The starting design is a 70-residue minibinder with three helices, set against a relaxase/mobilization nuclease domain-containing protein from Prolixibacteraceae. All the complexes here are computer models, so each binding outcome is a prediction rather than a measurement.

Target sequence: MVIVIHQATHTENALSYNEKKVKEGKAVFFHSRNTLSVNPFMYDEKHRLKNLLNIEKANTRVKNKCLHISFNPSVDDYRKLGDTTIRHEIDRMMEHMGYGNQPYFVYKHQDLERVHFHVVSTRIDRQTGRKIKDNYEKQKMQKFVQELEQKYDLLNQQT

Starting binder sequence: MKLTPKEREMYNRLQNAHGMGMSYAKIIMFLRKAKAGIKVEGLPQDEFTLEQLEKFIQIMKAKKAEEDAQ

Co-folded model of the target and the binder:
Amino acid sequence: MVIVIHQATHTENALSYNEKKVKEGKAVFFHSRNTLSVNPFMYDEKHRLKNLLNIEKANTRVKNKCLHISFNPSVDDYRKLGDTTIRHEIDRMMEHMGYGNQPYFVYKHQDLERVHFHVVSTRIDRQTGRKIKDNYEKQKMQKFVQELEQKYDLLNQQT
Amino acid sequence: MKLTPKEREMYNRLQNAHGMGMSYAKIIMFLRKAKAGIKVEGLPQDEFTLEQLEKFIQIMKAKKAEEDAQ
């Protein structure tokens, strides 16, 4: 299991990348949490982007507001987990990293042999307008990956 | 999977509702309501038959089962 926190520049770019893949049939909108209460048949890319940008505009100081995570099971790990478990573990990952109260959008990318998941959110706390602290973020994520691999007897892929 | 642009748009709308947390069973319930003449915003009345729309849901379910078998 490999989980990567990307160096994202702008939330719009991270979201648009995934939404383009959905329009091309290369990805699907897989899961979301803490979204606005709107009609699911009408809730689209514009609503998702506006949800994140409205939160981010409360902070004029922070440059790197985008949170972009890829969740990359091996083929064997995906067979053990499946979609339902992955939804739950992505939610648990977001809670572990301090983003459990943030709106976030998850896209399942369907490469030829290997599925992978992209999570797009914001580092700006939706309640306070302050940046959620990211001290030791890589170490916290590595701890989550180790717990996840132990919990489900997954292949260790430490990099 | 080869879908026309209109089919792709509708398929993606139904998958979007599922991604927002609506079960496939609940999506089918709303599709049936719309086809019975109950206005459901975001669901077309005339562009697709109920059979075509439910087939999209079965394709979504089958694609998940195929990936789980990999």

The binder's first helix lies across the target's Val28, Phe29 and Ser32 and the loop holding Pro40, Phe41 and Tyr43. Its second helix and the loop that follows also meet target Phe41, while its third helix reaches toward target Asp83. Each candidate makes replacements in the parent sequence, the best binder so far, and is compared with it.

## Candidate 1

What does p.Leu43Ile + p.Gln70Glu do, when binder Leu43 rests against target Phe41 and the terminal Gln70 only grazes target Val75 and Arg79?

The predicted effect is negative, and the parent stays. The model cannot place this binder reliably, so there are no new contacts to read, and this pair alone cannot show which replacement is responsible.

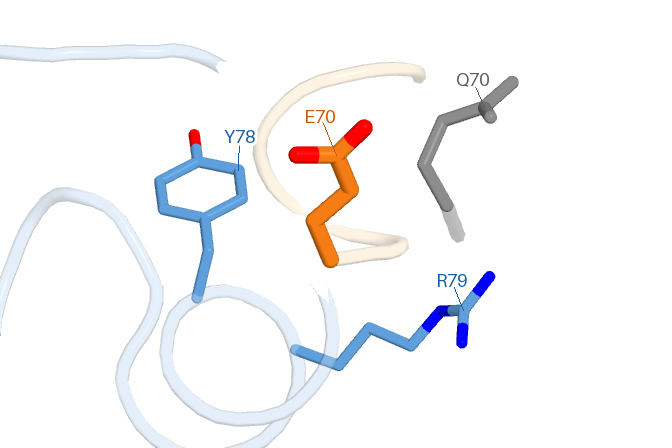
Position 70 in p.Gln70Glu, overlaid on the parent's pose near target Tyr78 and Arg79, with the old side chain gray, the new one orange and target residues blue. Throughout, dashed lines are the polar contacts of just the one model drawn; the text counts only contacts that most of the models share.

## Candidate 2

How does p.Leu43Ser fare, putting a small polar group where leucine meets target Phe41?

It is a poorer predicted binder, with no dependable placement. Serine probably offers the aromatic ring too little nonpolar surface.

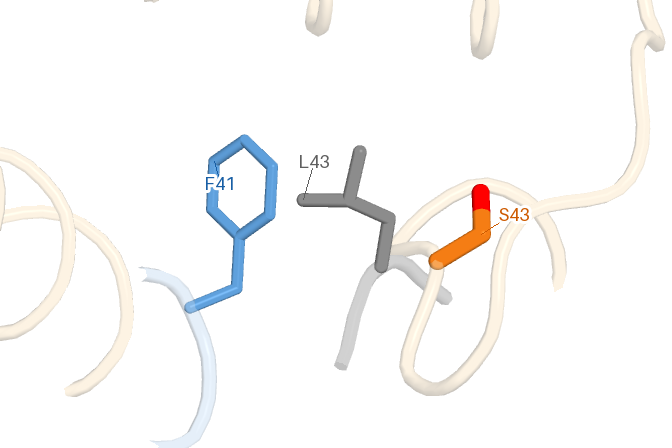
The replacement p.Leu43Ser, overlaid on the parent's pose beside target Phe41.

## Candidate 3

Binder Leu50, in the third helix, has no lasting contact with the target. Does p.Leu50Pro matter?

It is predicted to be harmful, and the binding arrangement becomes uncertain. Proline lacks the backbone NH used in helical hydrogen bonds, so it may disturb the binder's own fold.

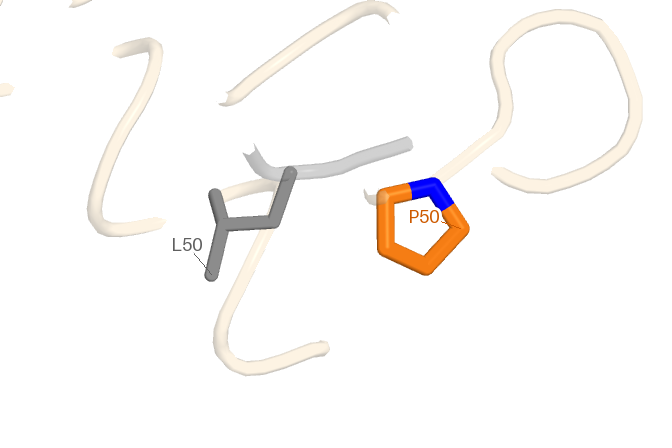
The replacement p.Leu50Pro, overlaid on the parent's pose, with no target residue near enough to draw.

## Candidate 4

What follows from p.Ile27Asn, at a second-helix position that just brushes target Phe41?

The predicted effect is strongly positive, and this becomes the parent sequence. Asn27 still only brushes the ring, so local contacts do not explain the gain. The differences lie far away: binder Glu67 switches its salt bridge from target Lys108 to Arg87, and binder Gln70 settles against target Gly82 and hydrogen-bonds to the backbone of Asp83.

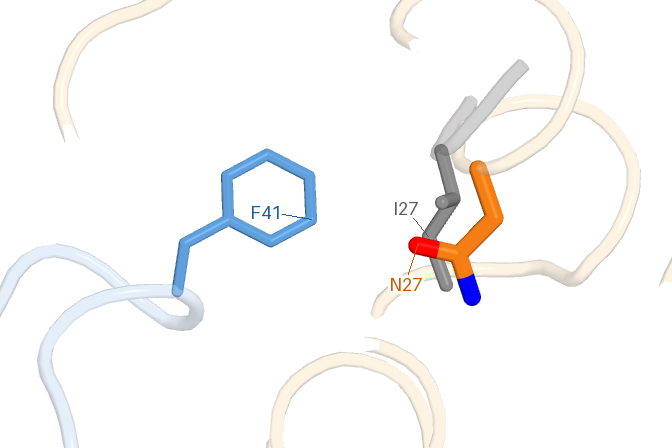
The replacement p.Ile27Asn beside target Phe41.

## Candidate 5

Binder Gly42 sits in a loop, lightly touching target Asn39, Phe41 and Met42. What is the effect of p.Gly42Ser?

This is a far poorer predicted binder, and its position on the target is unresolved. The loop may need a backbone shape that glycine adopts easily, or may lack room for a side chain.

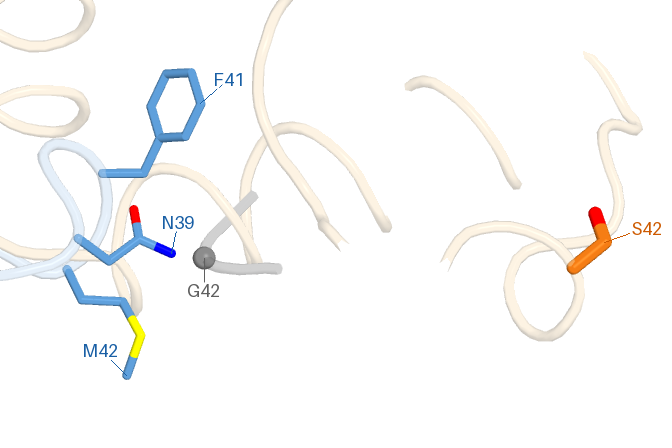
The replacement p.Gly42Ser, overlaid on the parent's pose near target Asn39, Phe41 and Met42.

## Candidate 6

Binder Met20 nestles among target Phe29, Thr35, Pro40 and Tyr43. How does an aromatic ring do there, in p.Met20Phe?

The replacement is predicted to be harmful. Phe20 keeps the other neighbors but loses target Phe29, suggesting that a broad, rigid ring fits this hollow less well than a flexible chain.

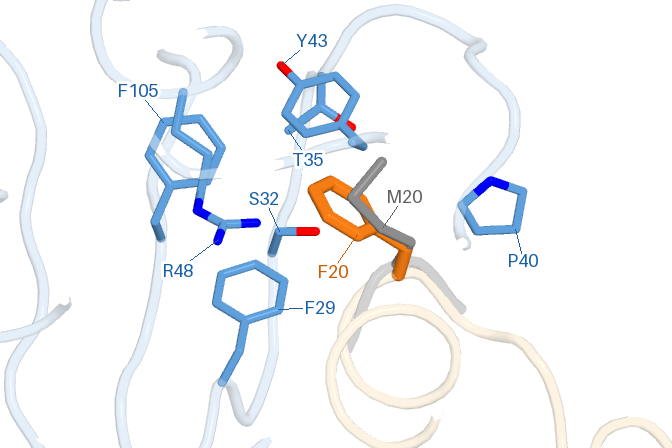
The replacement p.Met20Phe among target Phe29, Ser32, Thr35, Pro40, Tyr43, Arg48 and Phe105.

## Candidate 7

Binder Gln15 skims target Val28 and Phe29, while Gln70 lies against target Gly82 and Asp83 and bonds to the latter's backbone. What comes of p.Gln15His + p.Gln70Met?

The predicted effect is strongly negative, and no trustworthy complex emerges. Methionine gives up the polar amide at the binder's tip, which could matter, but the histidine may be just as responsible.

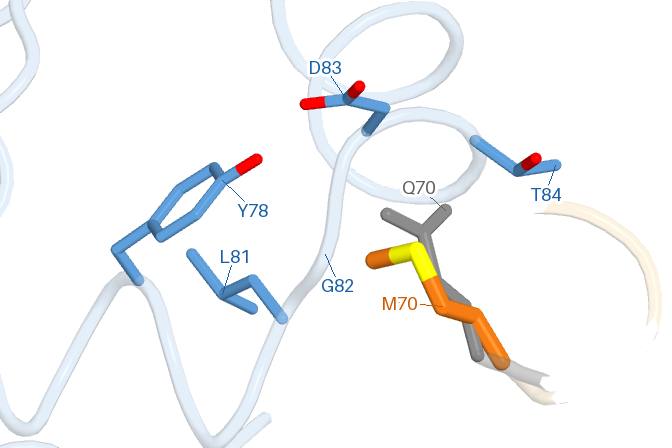
The replacement p.Gln70Met, overlaid on the parent's pose near target Tyr78, Leu81, Gly82, Asp83 and Thr84.

## Candidate 8

What happens with p.Arg8Met + p.Leu43Phe, where the old side chains lean on target Gly25 and Phe41, respectively?

The result is a poorer predicted binder. Both new residues keep the same partners, so the contacts leave the decline unexplained. Either the lost charge or the larger ring could contribute.

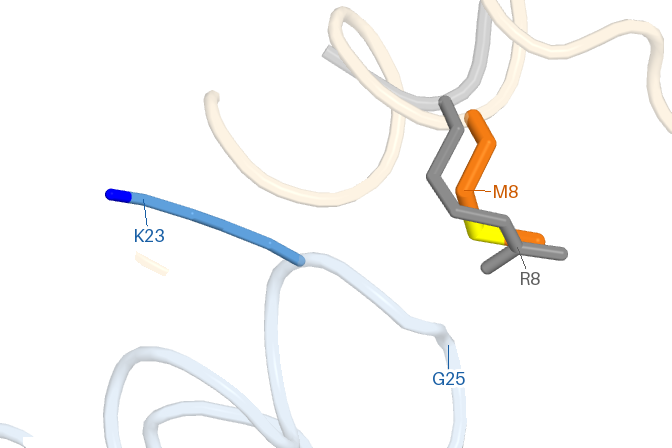
The replacement p.Arg8Met near target Lys23 and Gly25.

## Candidate 9

Binder Ala17 tucks against target Pro40 and Phe41. Where does the added bulk of p.Ala17Val lead?

Its predicted effect is negative. Valine touches the same residues, but binder Glu41 loses contact with target Met42. The branched side chain may nudge the surfaces apart, and it also suits a helix less well than alanine.

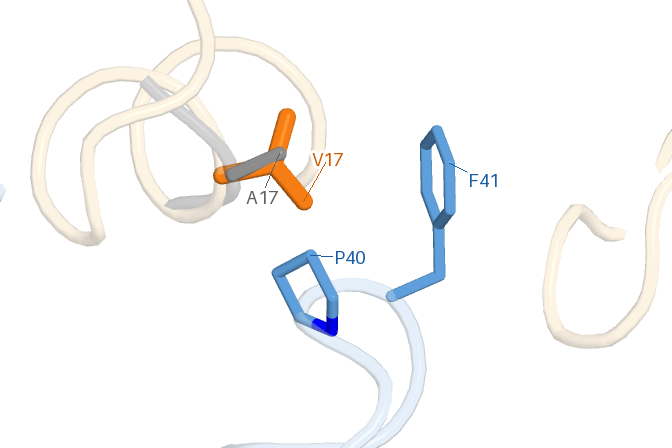
The replacement p.Ala17Val beside target Pro40 and Phe41.

## Candidate 10

Binder Asn27 grazes target Phe41, and Gln70 still lies against target Gly82 and Asp83. How does p.Asn27Ile + p.Gln70Glu compare?

The pair is predicted to be helpful and becomes the parent sequence. The restored Ile27 makes no consistent target contact. Glu70 keeps glutamine's contacts and adds hydrogen bonds to the backbone and side chain of target Thr84, which probably outweigh repulsion from nearby Asp83.

This binder differs from the start only by Glu70, so that replacement alone accounts for its predicted lead over the start. It also points to Ile43 as the liability in candidate 1.

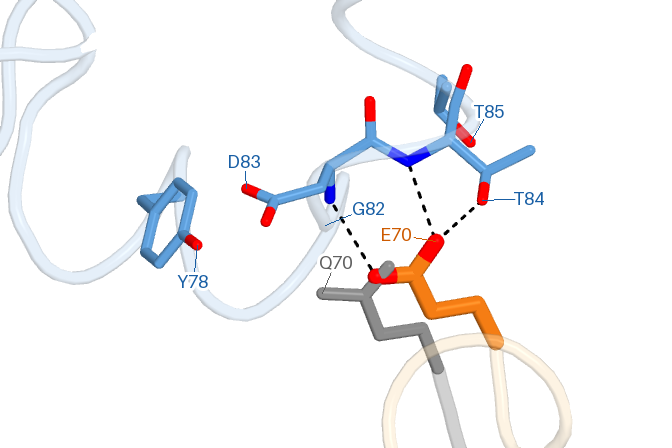
The replacement p.Gln70Glu near target Tyr78, Gly82, Asp83, Thr84 and Thr85.

## Candidate 11

Binder Gly19 hydrogen-bonds through its backbone to target Ser32, including a direct link between the main chains. What does p.Gly19Leu bring?

It is predicted to be very harmful. Leucine touches target Phe29, His31 and Ser32, and binder Met20 reaches target Phe105, but the link between main chains disappears. Binder Gln15, His18 and Met20 also lose their contacts with target Val28, Arg87 and Phe29, respectively. The side chain probably wedges the helix away from the target's strand.

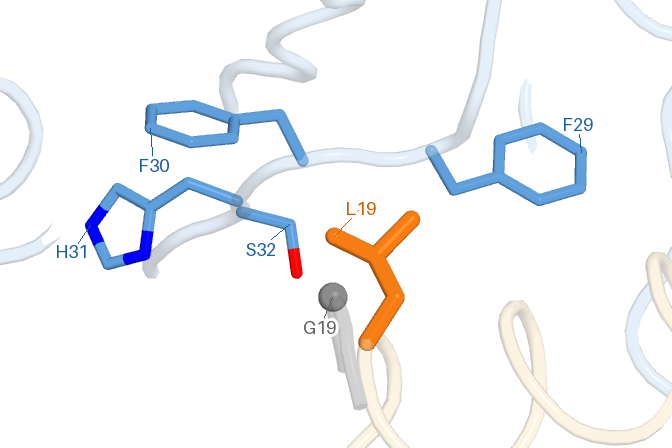
The replacement p.Gly19Leu against target Phe29, Phe30, His31 and Ser32.

## Candidate 12

What about p.Met20Gln + p.Glu70Gln, with Met20 in its hollow by target Pro40 and Tyr43, and Glu70 bonded to target Asp83 and Thr84?

This is a poorer predicted binder. Gln20 gains a hydrogen bond to target Ser32 but leaves Thr35, and binder Asn16 loses its bond to the target's Pro40 backbone. Gln70 bonds to target Tyr78 but releases Thr84. Undoing Glu70 could explain the decline, so the effect of Gln20 remains unclear.

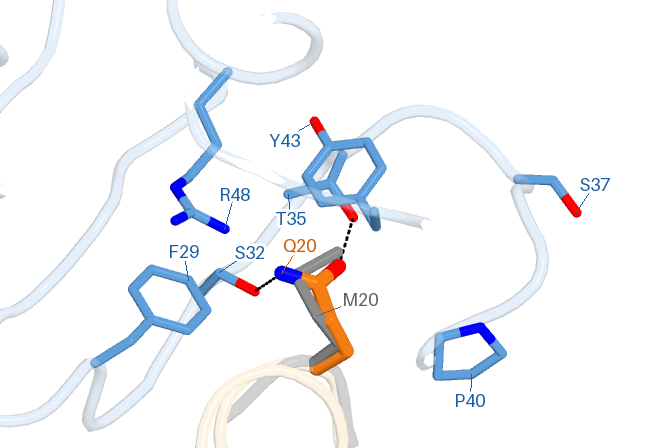
The replacement p.Met20Gln among target Phe29, Ser32, Thr35, Ser37, Pro40, Tyr43 and Arg48.

## Candidate 13

How does p.Met20Ala perform, shortening the side chain that spans target Phe29, Thr35, Pro40 and Tyr43?

The predicted effect is negative. Alanine reaches only Tyr43, and binder Asn16 loses its bonds to the backbone of target Pro40 and Tyr43. A methyl group seems too small to steady this loop, and it offers no hydrogen bond in compensation.

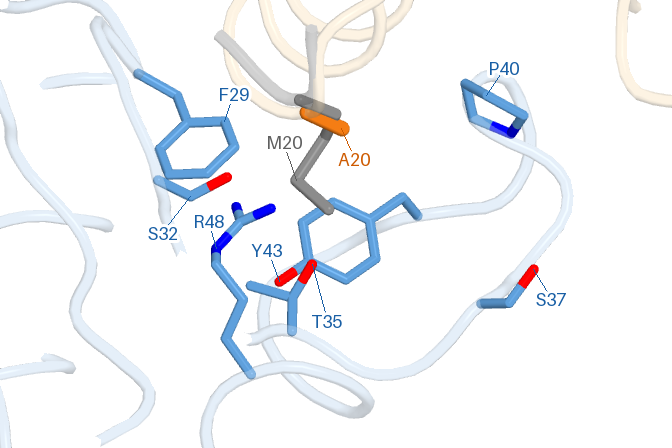
The replacement p.Met20Ala among target Phe29, Ser32, Thr35, Ser37, Pro40, Tyr43 and Arg48.

## Candidate 14

Binder Met22 covers target Pro40 and Phe41, and Leu43 flanks the same ring. What results from p.Met22Val + p.Leu43Asp?

The combination is a much poorer predicted binder. Val22 keeps both partners and binder Ile27 now meets target Phe41, but Asp43 loses touch with the target. A charged group is a likely mismatch for that ring, though the shorter valine may share the blame.

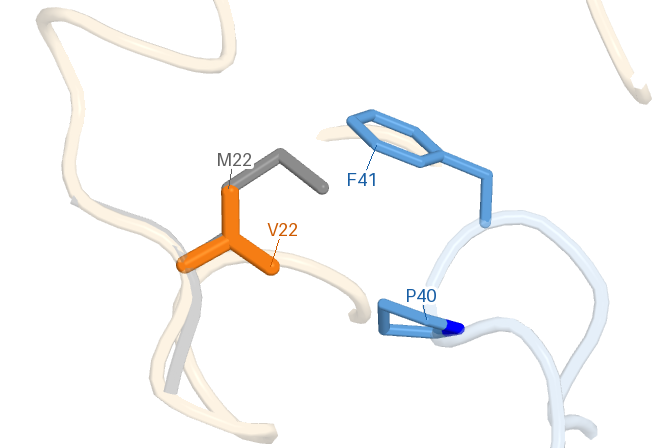
The replacement p.Met22Val beside target Pro40 and Phe41.

## Candidate 15

Binder Arg8 rests by target Gly25, and Glu67 forms a salt bridge with target Arg87. What does p.Arg8Phe + p.Glu67Phe do?

It is predicted to be very harmful, leaving the binder's placement in doubt. Phenylalanine cannot make the salt bridge, a plausible cost, but the two replacements cannot be judged separately.

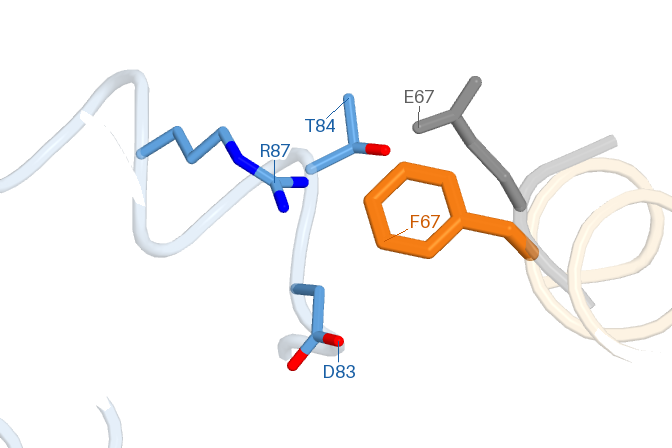
The replacement p.Glu67Phe, overlaid on the parent's pose near target Asp83, Thr84 and Arg87.

## Candidate 16

Binder Met20 occupies the hollow by target Pro40 and Tyr43, and Phe30 lies against target Phe41. How does p.Met20Asn + p.Phe30Asn turn out?

The predicted effect is positive, and both replacements are kept. Asn20 gives up target Phe29 and Thr35 but stays against Pro40 and Tyr43 and hydrogen-bonds to their backbone. Asn30 still touches target Phe41, while binder Arg13 loses a bond to that residue's backbone. The short amide at 20 may be well placed to grip the loop, although neither asparagine is tested alone.

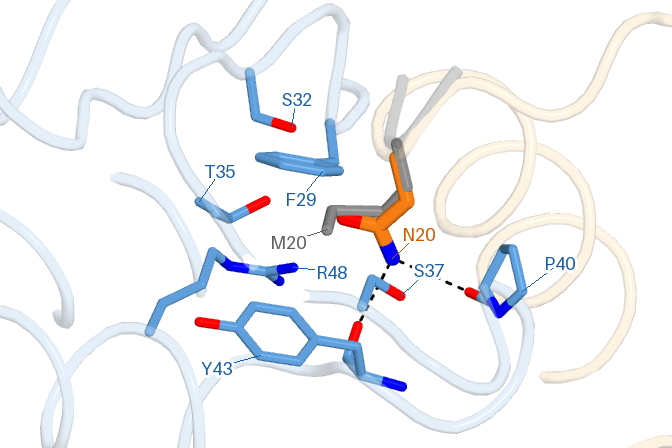
The replacement p.Met20Asn among target Phe29, Ser32, Thr35, Ser37, Pro40, Tyr43 and Arg48.

## What the target favors

The best design overall is candidate 16, which carries p.Met20Asn + p.Phe30Asn + p.Gln70Glu relative to the start. It is a far better predicted binder than the starting design, and its interface is modeled with confidence.

Final binder sequence: MKLTPKEREMYNRLQNAHGNGMSYAKIIMNLRKAKAGIKVEGLPQDEFTLEQLEKFIQIMKAKKAEEDAE

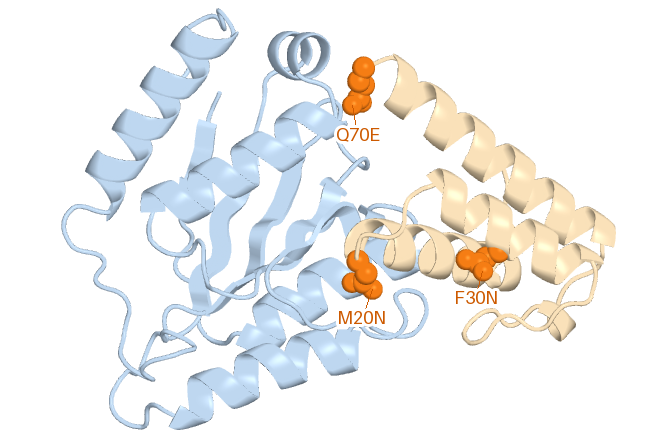
The final complex, with the target pale blue, the binder pale orange and side chains that differ from the start shown as orange spheres.

Around target Pro40 and Phe41, the predictions favor a close, largely nonpolar fit from binder Ala17, Met22 and Leu43. Every candidate that replaces Leu43 does worse, though most carry a second change. Glycine is favored at binder position 19, where the helix meets target Ser32, and at 42 in the loop.

The backbone of target Pro40 and Tyr43 takes hydrogen bonds from binder Asn16 and Asn20, the latter favored in combination with Asn30. At the binder's far end, the models favor acidic side chains, with Glu67 pairing with target Arg87 and Glu70 bonding to the target's Asp83 backbone and Thr84.

The predictions argue against added bulk at binder positions 17, 19 and 42, phenylalanine or alanine at 20, small polar residues at 43, and proline at 50 in the third helix.